User: An arginine sits on a helix of this target, with two acidic residues just before it in the chain. What is a nanobody working with at that site? The target is bacterial small ribosomal subunit protein bS16.
Target sequence: MAVKIRLQQTGSRNRRTYRVVVMDESKRRDGAVIEYVGFVNPLVKPQQVKIDKERMAYWKSKGALPTPGVAKLLG
Starting nanobody: QVQLQESGGGLVQAGGSLRLSCAASRSISSFDSMNWYRQPPGMQRELVATIAILDYTDYADSVKGRFTISRDRARNTVYLQMNSLKPEDTGVYYCNARGPPTEYYGAREYWGQGTQVTVSS

Modelled complex:
């Protein structure tokens, strides 16, 4: 099972913000979003980051892999 | 404000079955996930089953193959079908709903009052 935790772009091209999403990448049509677990707005300083830490930890315990972008965000 | 009401708990012999229901006071389509937790006697509450976006489901290893989570969006109700029950499944079962973090607020979480499940030998 190819479950990833990754950034998904949202907002307009002039206001790019992101969701942190748990996604089943074995589903090819744009992937299947399992759950949204965060929000990121890099347009403000310091950047706005909101994470559902409990669900993030849950999905990681089930083998979901943070992408490099998410891992950098988490520190 | 969201209210969740569990029902269907009770006493059952080992090997038996129960179906729990969780009725929500508003559309369950507004949540990213609906979950069942349980609290065995003297232990911490643990996640048992989740049903997430597009009916993606996942289960604790201890119940996989025996329990099935489902939902009826028209009735705003989430179910937990529990088959092949064991004494170690005894505990208080809680319904839980979660909304995602947004630009404006963090994750939101709502709990029911719980329903007792007792599985005798």
């Amino acid at each position: 099972m190819a479950v990833k935790i990754r950034l998904q772009q949202t907002g307009s091209r002039n206001r790019r913000t992101y969701r942190v999403v748990v996604m089943d990448e074995s589903k090819r049509r744009d992937g299947a979003v399992i759950e949204y677990v965060g929000f990121v707005n890099p347009l403000v300083k310091p950047q706005q980051v909101k994470i559902d830490k409990e669900r993030m930890a849950y999905w990681k315990s089930k083998g979901a892999l943070p992408t490099p972008g998410v891992a950098k965000l988490l520190g | 404000q969201v209210q969740l009401q569990e029902s269907g708990g009770g006493l059952v012999q080992a090997g038996g079955s129960l179906r729990l229901s969780c009725a929500a006071s508003r559309s369950i389509s507004s949540f990213d996930s609906m979950n069942w937790y349980r609290q065995p006697p003297g232990m911490q509450r643990e996640l048992v089953a989740t049903i997430a976006i597009l009916d993606y489901t996942d289960y604790a290893d201890s119940v996989k193959g025996r329990f099935t989570i489902s939902r009826d969006r028209a009735r705003n109700t989430v179910y937990l079908q529990m088959n092949s029950l064991k004494p170690e499944d005894t505990g208080v079962y809680y319904c839980n709903a979660r909304g995602p973090p947004t630009e404006y607020y963090g994750a939101r979480e709502y709990w029911g009052q719980g329903t007792q499940v007792t599985v005798s030998s």

Expert: That arginine is the target's R55, which follows D52 and E54. Its helix continues through Y58, W59 and K62, and the site also includes strands carrying I34 to F39 and K50. Numbering is sequential along each chain, not an antibody scheme. All structures and binding changes here are computed, with nothing measured at the bench.

User: Each trial is compared with the running best, initially the starting nanobody. What does P101->F in CDR3 do?

Expert: It is predicted to weaken binding. The proline rests against the target's V37, G38, K50 and D52. Phenylalanine keeps the first two but trades the others for Y36 and F39, and the binder's D32, N35 and Y37 lose hydrogen bonds. The larger ring may shift how the nanobody sits. Proline stays.

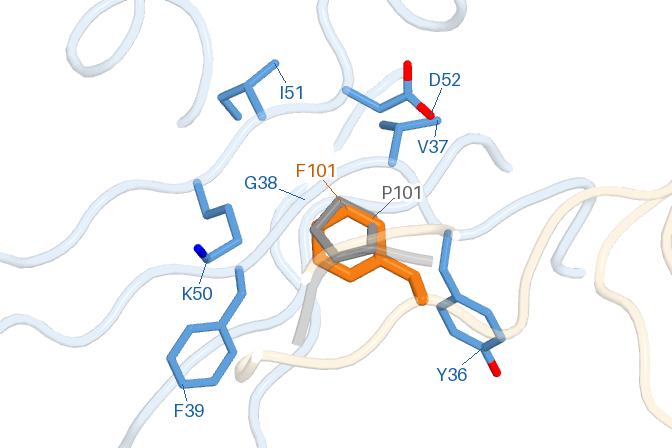
P101->F, with the old side chain gray, the new one orange, and target residues including V37, G38 and K50 blue. The close-ups each come from a single predicted structure, whose polar contacts are dashed; the text counts only contacts that most of the models share.

User: What about Y56->N + P101->M?

Expert: The pair is predicted to weaken binding greatly, and no reliable complex emerges. In CDR2, Y56 lies against the target's I34 and W59, a nonpolar surface that a small amide would cover poorly. Methionine also removes the proline's rigidity from CDR3. Either replacement could be responsible, and neither is kept.

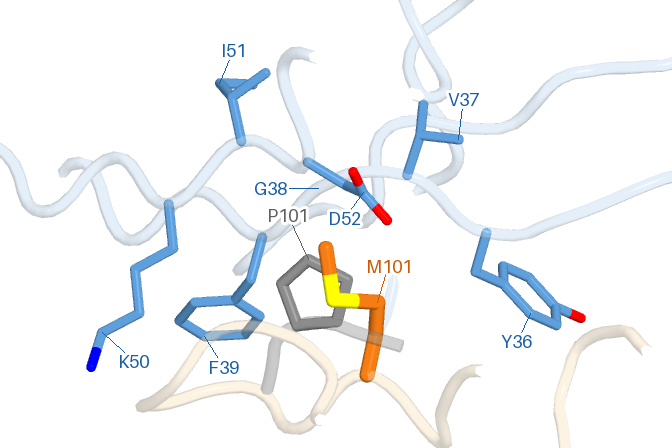
P101->M laid onto the earlier design's pose, near target V37, G38 and K50.

User: And D32->Y + T50->P + Y105->D?

Expert: Predicted binding is essentially unchanged. Binder positions 32 and 50 give up hydrogen bonds to the target's Y36 backbone and R55, and the binder's N35, Y37 and Y59 lose theirs too. Position 105 still only grazes target K50. New packing may compensate: binder F31 meets the target's R19 and Y36, and P101 reaches its I51. The running best stands.

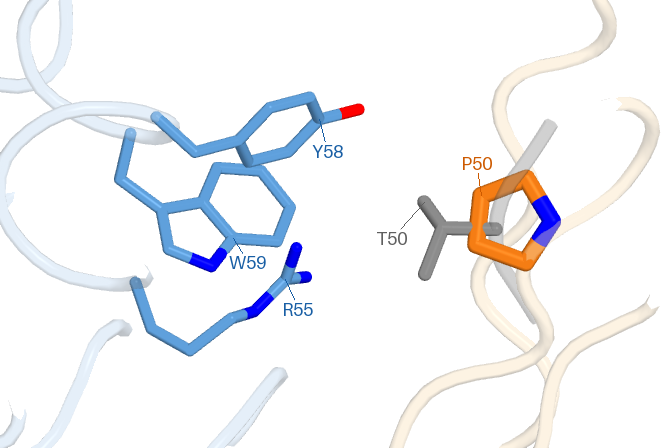
T50->P beside target R55, Y58 and W59.

User: How does Y56->L + D58->M + Y59->R in CDR2 fare?

Expert: A large weakening of binding is predicted, with no dependable placement of the nanobody. The set removes the aromatic ring at 56, along with the carboxylate of binder D58, which hydrogen-bonds to target Y58 and forms a salt bridge with target K62. Methionine can do neither. The blame cannot be divided from this trial, and all three are dropped.

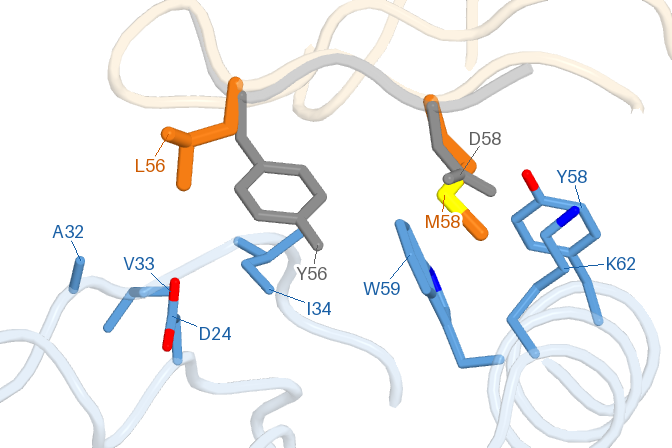
Y56->L + D58->M laid onto the earlier design's pose, near target I34, Y58, W59 and K62.

User: What happens with S33->I + Y104->D?

Expert: Binding is predicted to stay about level. In CDR1, isoleucine packs against target E35 where serine made a hydrogen bond. Position 104 loses its backbone hydrogen bond to target K50, and the binder's D32 and N35 lose theirs elsewhere. The contacts do not explain why this costs so little. The pair is not adopted.

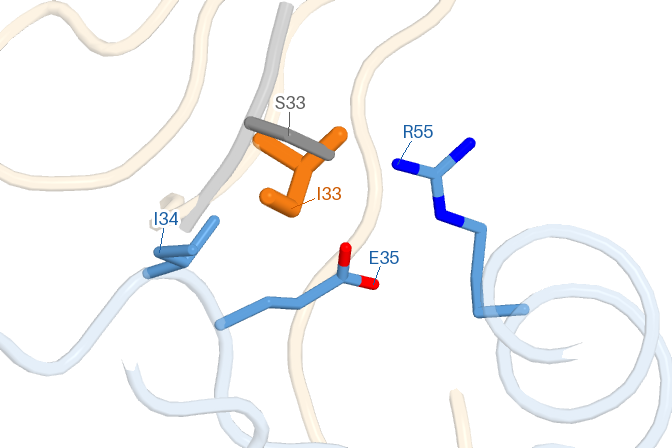
S33->I beside target I34, E35 and R55.

User: What does A107->H do in CDR3?

Expert: This one replacement is predicted to weaken binding severely, leaving the complex uncertain. Alanine's methyl group sits against target D52, and the likely problem is too little room for an imidazole ring. Alanine remains.

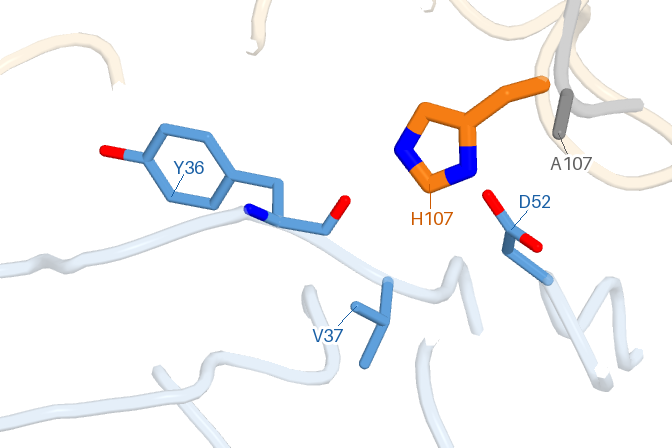
A107->H laid onto the earlier design's pose, near target Y36, V37 and D52.

User: Take A52->N + R98->K.

Expert: Together they are predicted to weaken binding sharply, and the nanobody finds no convincing position. R98 in CDR3 forms salt bridges with the target's D52 and E54 while lying against its R55, despite their shared charge. Lysine keeps the charge but lacks the broad, flat guanidinium group. In CDR2, asparagine puts an amide where alanine touches target I34. Either could do the damage, and both are discarded.

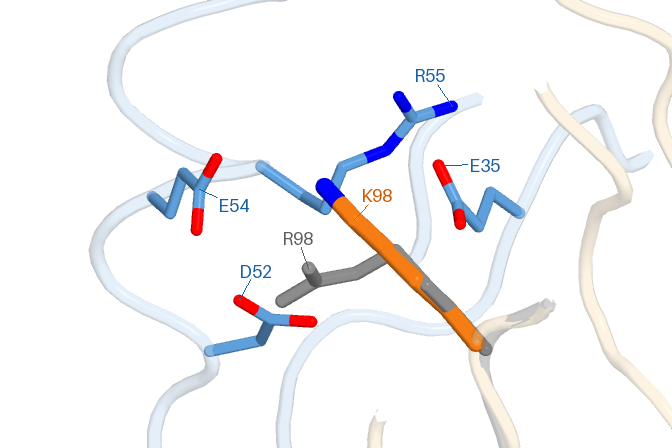
R98->K laid onto the earlier design's pose, near target D52, E54 and R55.

User: And Y56->L by itself?

Expert: Even alone, it is predicted to weaken binding greatly, with no trustworthy complex. Leucine is hydrophobic, but it probably lacks the reach and flat face with which tyrosine covers the target's I34 and W59. This replacement could account for the loss in the earlier trial that included it. Tyrosine stays.

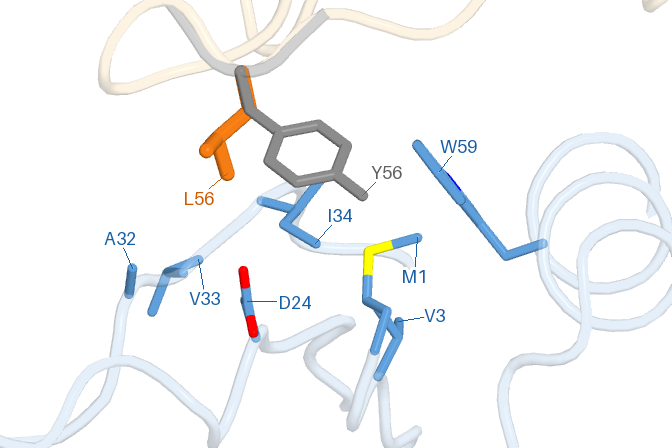
Y56->L laid onto the earlier design's pose, near target M1, I34 and W59.

User: What about another CDR2 tyrosine, with Y59->G?

Expert: No real change in binding is predicted. This residue hydrogen-bonds to target K62 through its backbone, and glycine does the same, so the ring seems dispensable at the interface. A close approach between the like charges of binder K64 and target K62 disappears without evident benefit. The running best is unchanged.

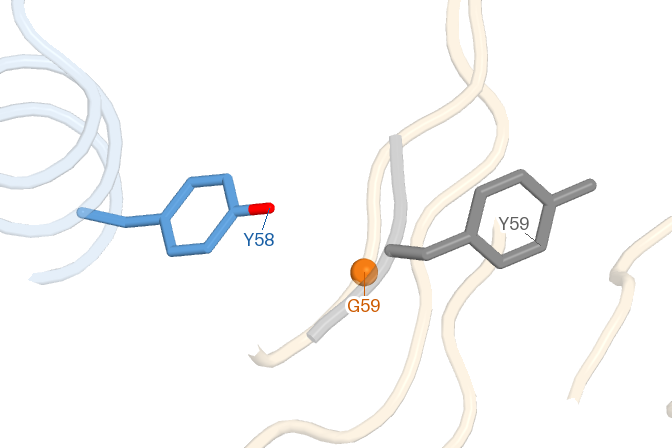
Y59->G near target Y58.

User: How does S33->K turn out?

Expert: It is predicted to weaken binding drastically, and no credible arrangement remains. Lysine might seem a good partner for target E35, to which the serine hydrogen-bonds, but target R55 is also nearby. Since isoleucine was tolerated in an earlier pair, length and positive charge are likelier problems than the missing hydroxyl. Serine is retained.

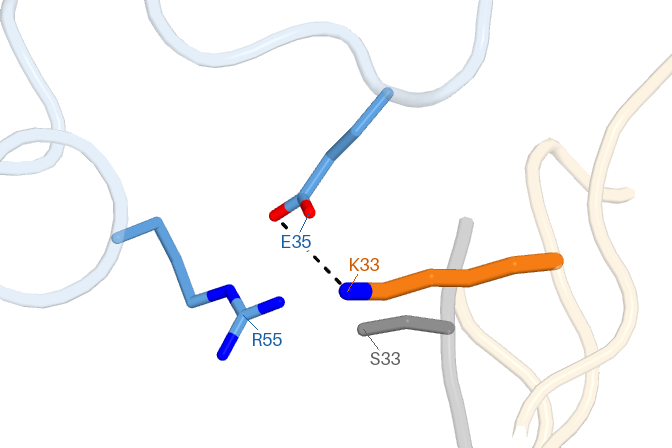
S33->K beside target E35 and R55.

User: What does A52->T do?

Expert: It is predicted to strengthen binding. Alanine only packs against target I34. Threonine keeps that contact, hydrogen-bonds to the I34 backbone and also packs against target E35. Its hydroxyl and methyl seem well matched to a strand offering both polar and nonpolar atoms. Although binder S33 loses its hydrogen bond to E35, this design becomes the running best.

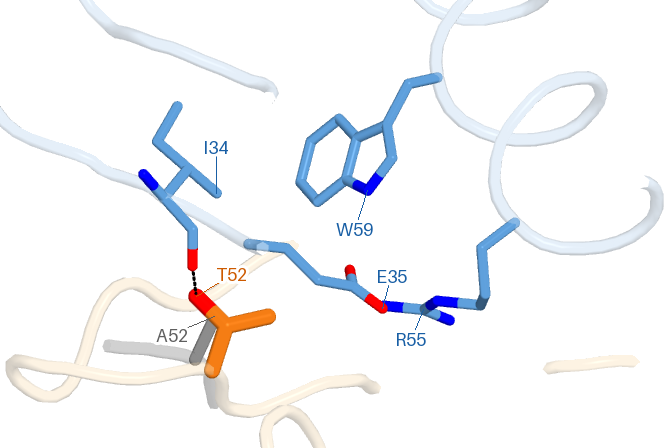
A52->T beside target I34, E35, R55 and W59.

User: Next, T50->W + Y56->F + Y105->F?

Expert: The prediction is that these weaken binding substantially. Tryptophan still touches target Y58 but loses threonine's hydrogen bond to target R55. Phenylalanine at 56 keeps target I34 and loses W59, while position 105 stays marginal. Binder F31 gains packing on target Y36, but the binder's D32 and N35 lose their contacts. Crowding at 50 or the missing hydroxyl at 56 could be responsible. None is carried forward.

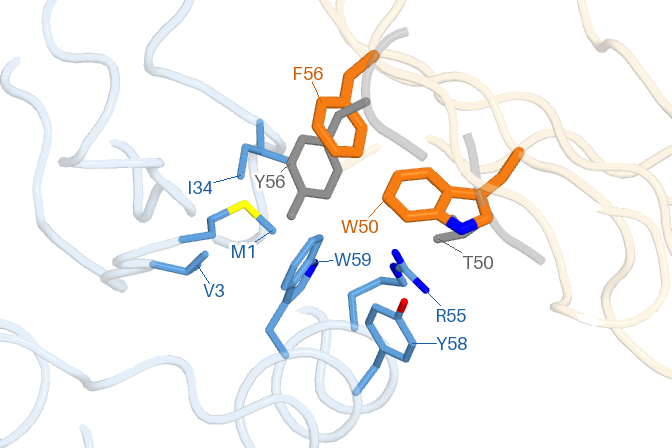
Y56->F + T50->W near target I34, R55, Y58 and W59.

User: What about reversing a charge with R98->E?

Expert: That is predicted to weaken binding heavily, with no reliable complex. Glutamate would relieve repulsion from target R55, but it would face the target's acidic D52 and E54 in place of two salt bridges. The acidic pair apparently matters more, and arginine stays.

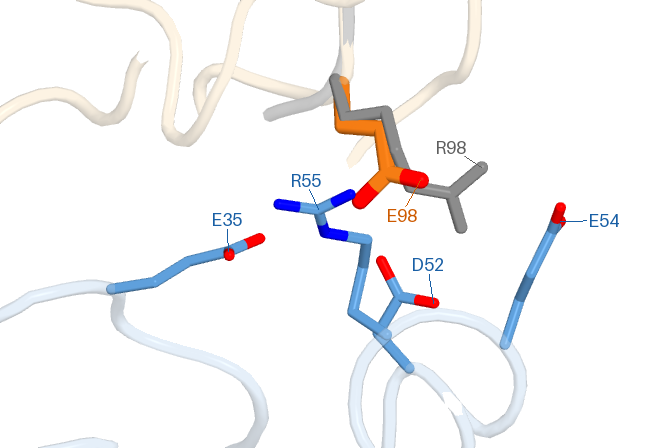
R98->E laid onto the earlier design's pose, near target D52, E54 and R55.

User: And T52->S?

Expert: Serine is predicted to weaken binding relative to threonine. It still touches target I34, but the hydrogen bond to that backbone and the packing on target E35 give way to a hydrogen bond with E35. Threonine's methyl probably both fills space and orients the hydroxyl, so T52 is kept.

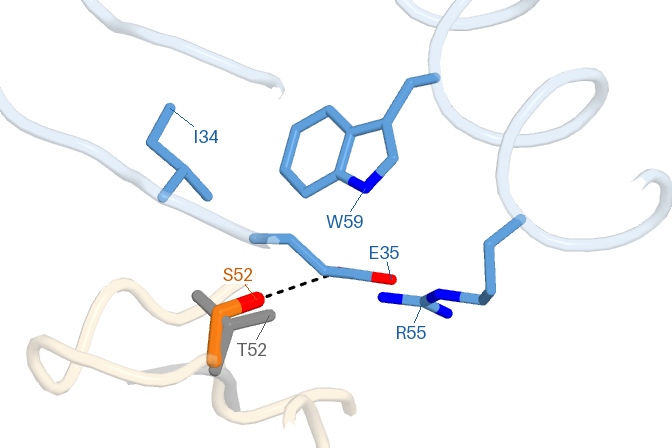
T52->S beside target I34, E35, R55 and W59.

User: What comes of D58->K + R98->Y?

Expert: The combination is predicted to weaken binding greatly, leaving the nanobody's position unresolved. Lysine would put a positive charge next to target K62, and tyrosine cannot form salt bridges with the target's D52 and E54. Both look unfavorable, though their effects are not separated. Neither is adopted.

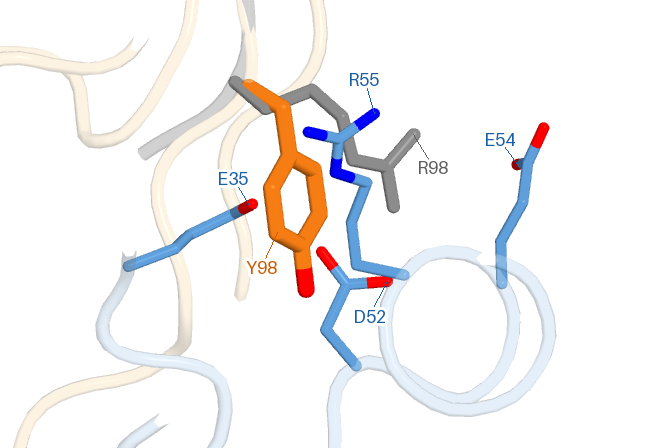
R98->Y laid onto the earlier design's pose, near target D52, E54 and R55.

User: How about D32->T + G106->Q + E109->Q?

Expert: This set is predicted to strengthen binding, and it becomes the running best. T32 keeps the hydrogen bond to the target's Y36 backbone, and its packing shifts from Y36 to E35. Q106 packs against target K50, which glycine scarcely reached, and Q109 removes a negative charge near target E54. Binder P101 loses contact with target D52. Shedding two acids near target glutamates plausibly helps, but no single replacement can take the credit.

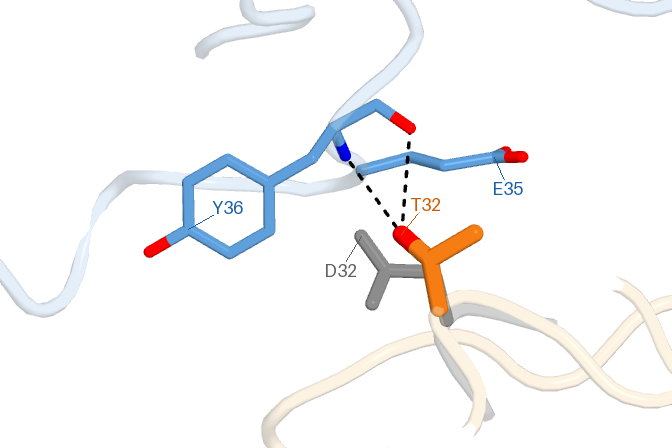
D32->T beside target E35 and Y36.

User: What does I53->W do in CDR2?

Expert: Tryptophan is predicted to weaken binding. Isoleucine touches the target's V33 and Y36, whereas the larger ring keeps only Y36, and binder T52 loses its packing on target E35. The bulk may push the loop out of its close fit. Isoleucine remains.

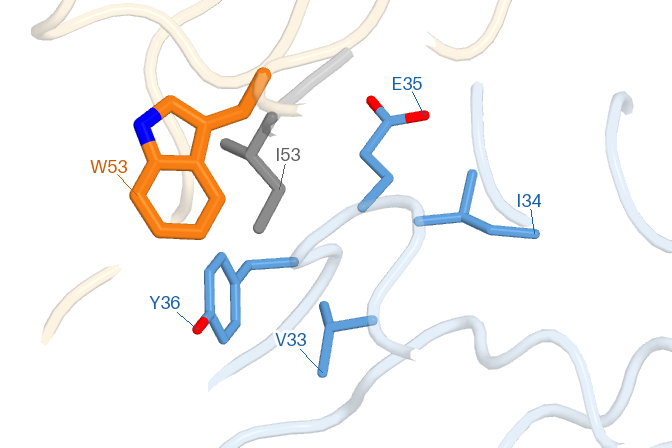
I53->W beside target V33, I34, E35 and Y36.

User: And G99->L + Y105->R in CDR3?

Expert: The two are predicted to strengthen binding, giving a new running best. The contacts do not explain it: position 99 makes no consistent target contact before or after, and position 105 only brushes target K50 either way. An effect on loop shape is possible, but that is conjecture.

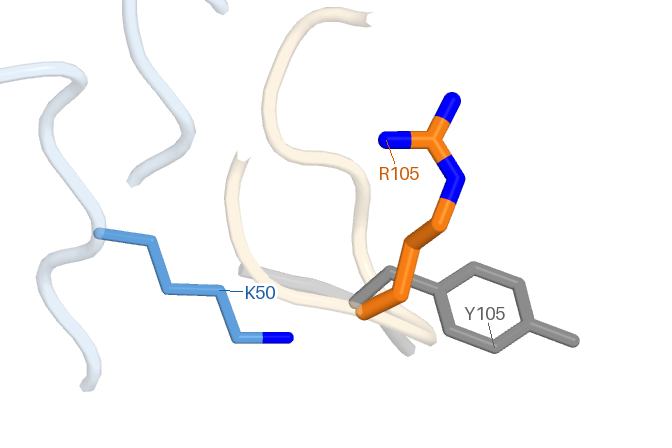
Y105->R near target K50.

User: Which design is best overall?

Expert: The one carrying D32->T + A52->T + G99->L + Y105->R + G106->Q + E109->Q. Its interface is modelled with confidence, and it is predicted to bind far more strongly than the starting nanobody.
Final sequence: QVQLQESGGGLVQAGGSLRLSCAASRSISSFTSMNWYRQPPGMQRELVATITILDYTDYADSVKGRFTISRDRARNTVYLQMNSLKPEDTGVYYCNARLPPTEYRQARQYWGQGTQVTVSS

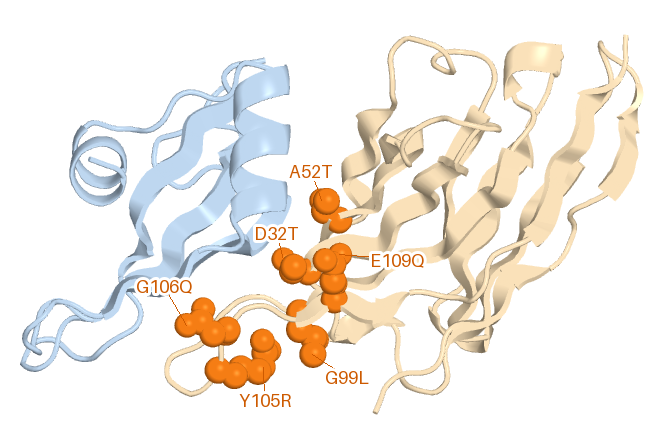
The whole final complex, with the target pale blue, the binder pale orange, and side chains that differ from the start as orange spheres.

User: So what does this target want from a binder?

Expert: The predictions favor arginine at binder position 98, bridging the target's D52 and E54, and tyrosine at 56, covering its I34 and W59. Along the target's strands they favor compact side chains: threonine at 52 to bond with the I34 backbone, isoleucine at 53 and proline at 101, with alanine at 107 against target D52. Binder D58 pairs with target K62, though it is never replaced alone. Neutral polar residues at 32, 106 and 109 are favored as a group, as are leucine at 99 and arginine at 105. The side chain at 59 appears to matter little.

The predictions argue against bulky rings at binder positions 53, 101 and 107, lysine at 33, leucine at 56 and a negative charge at 98.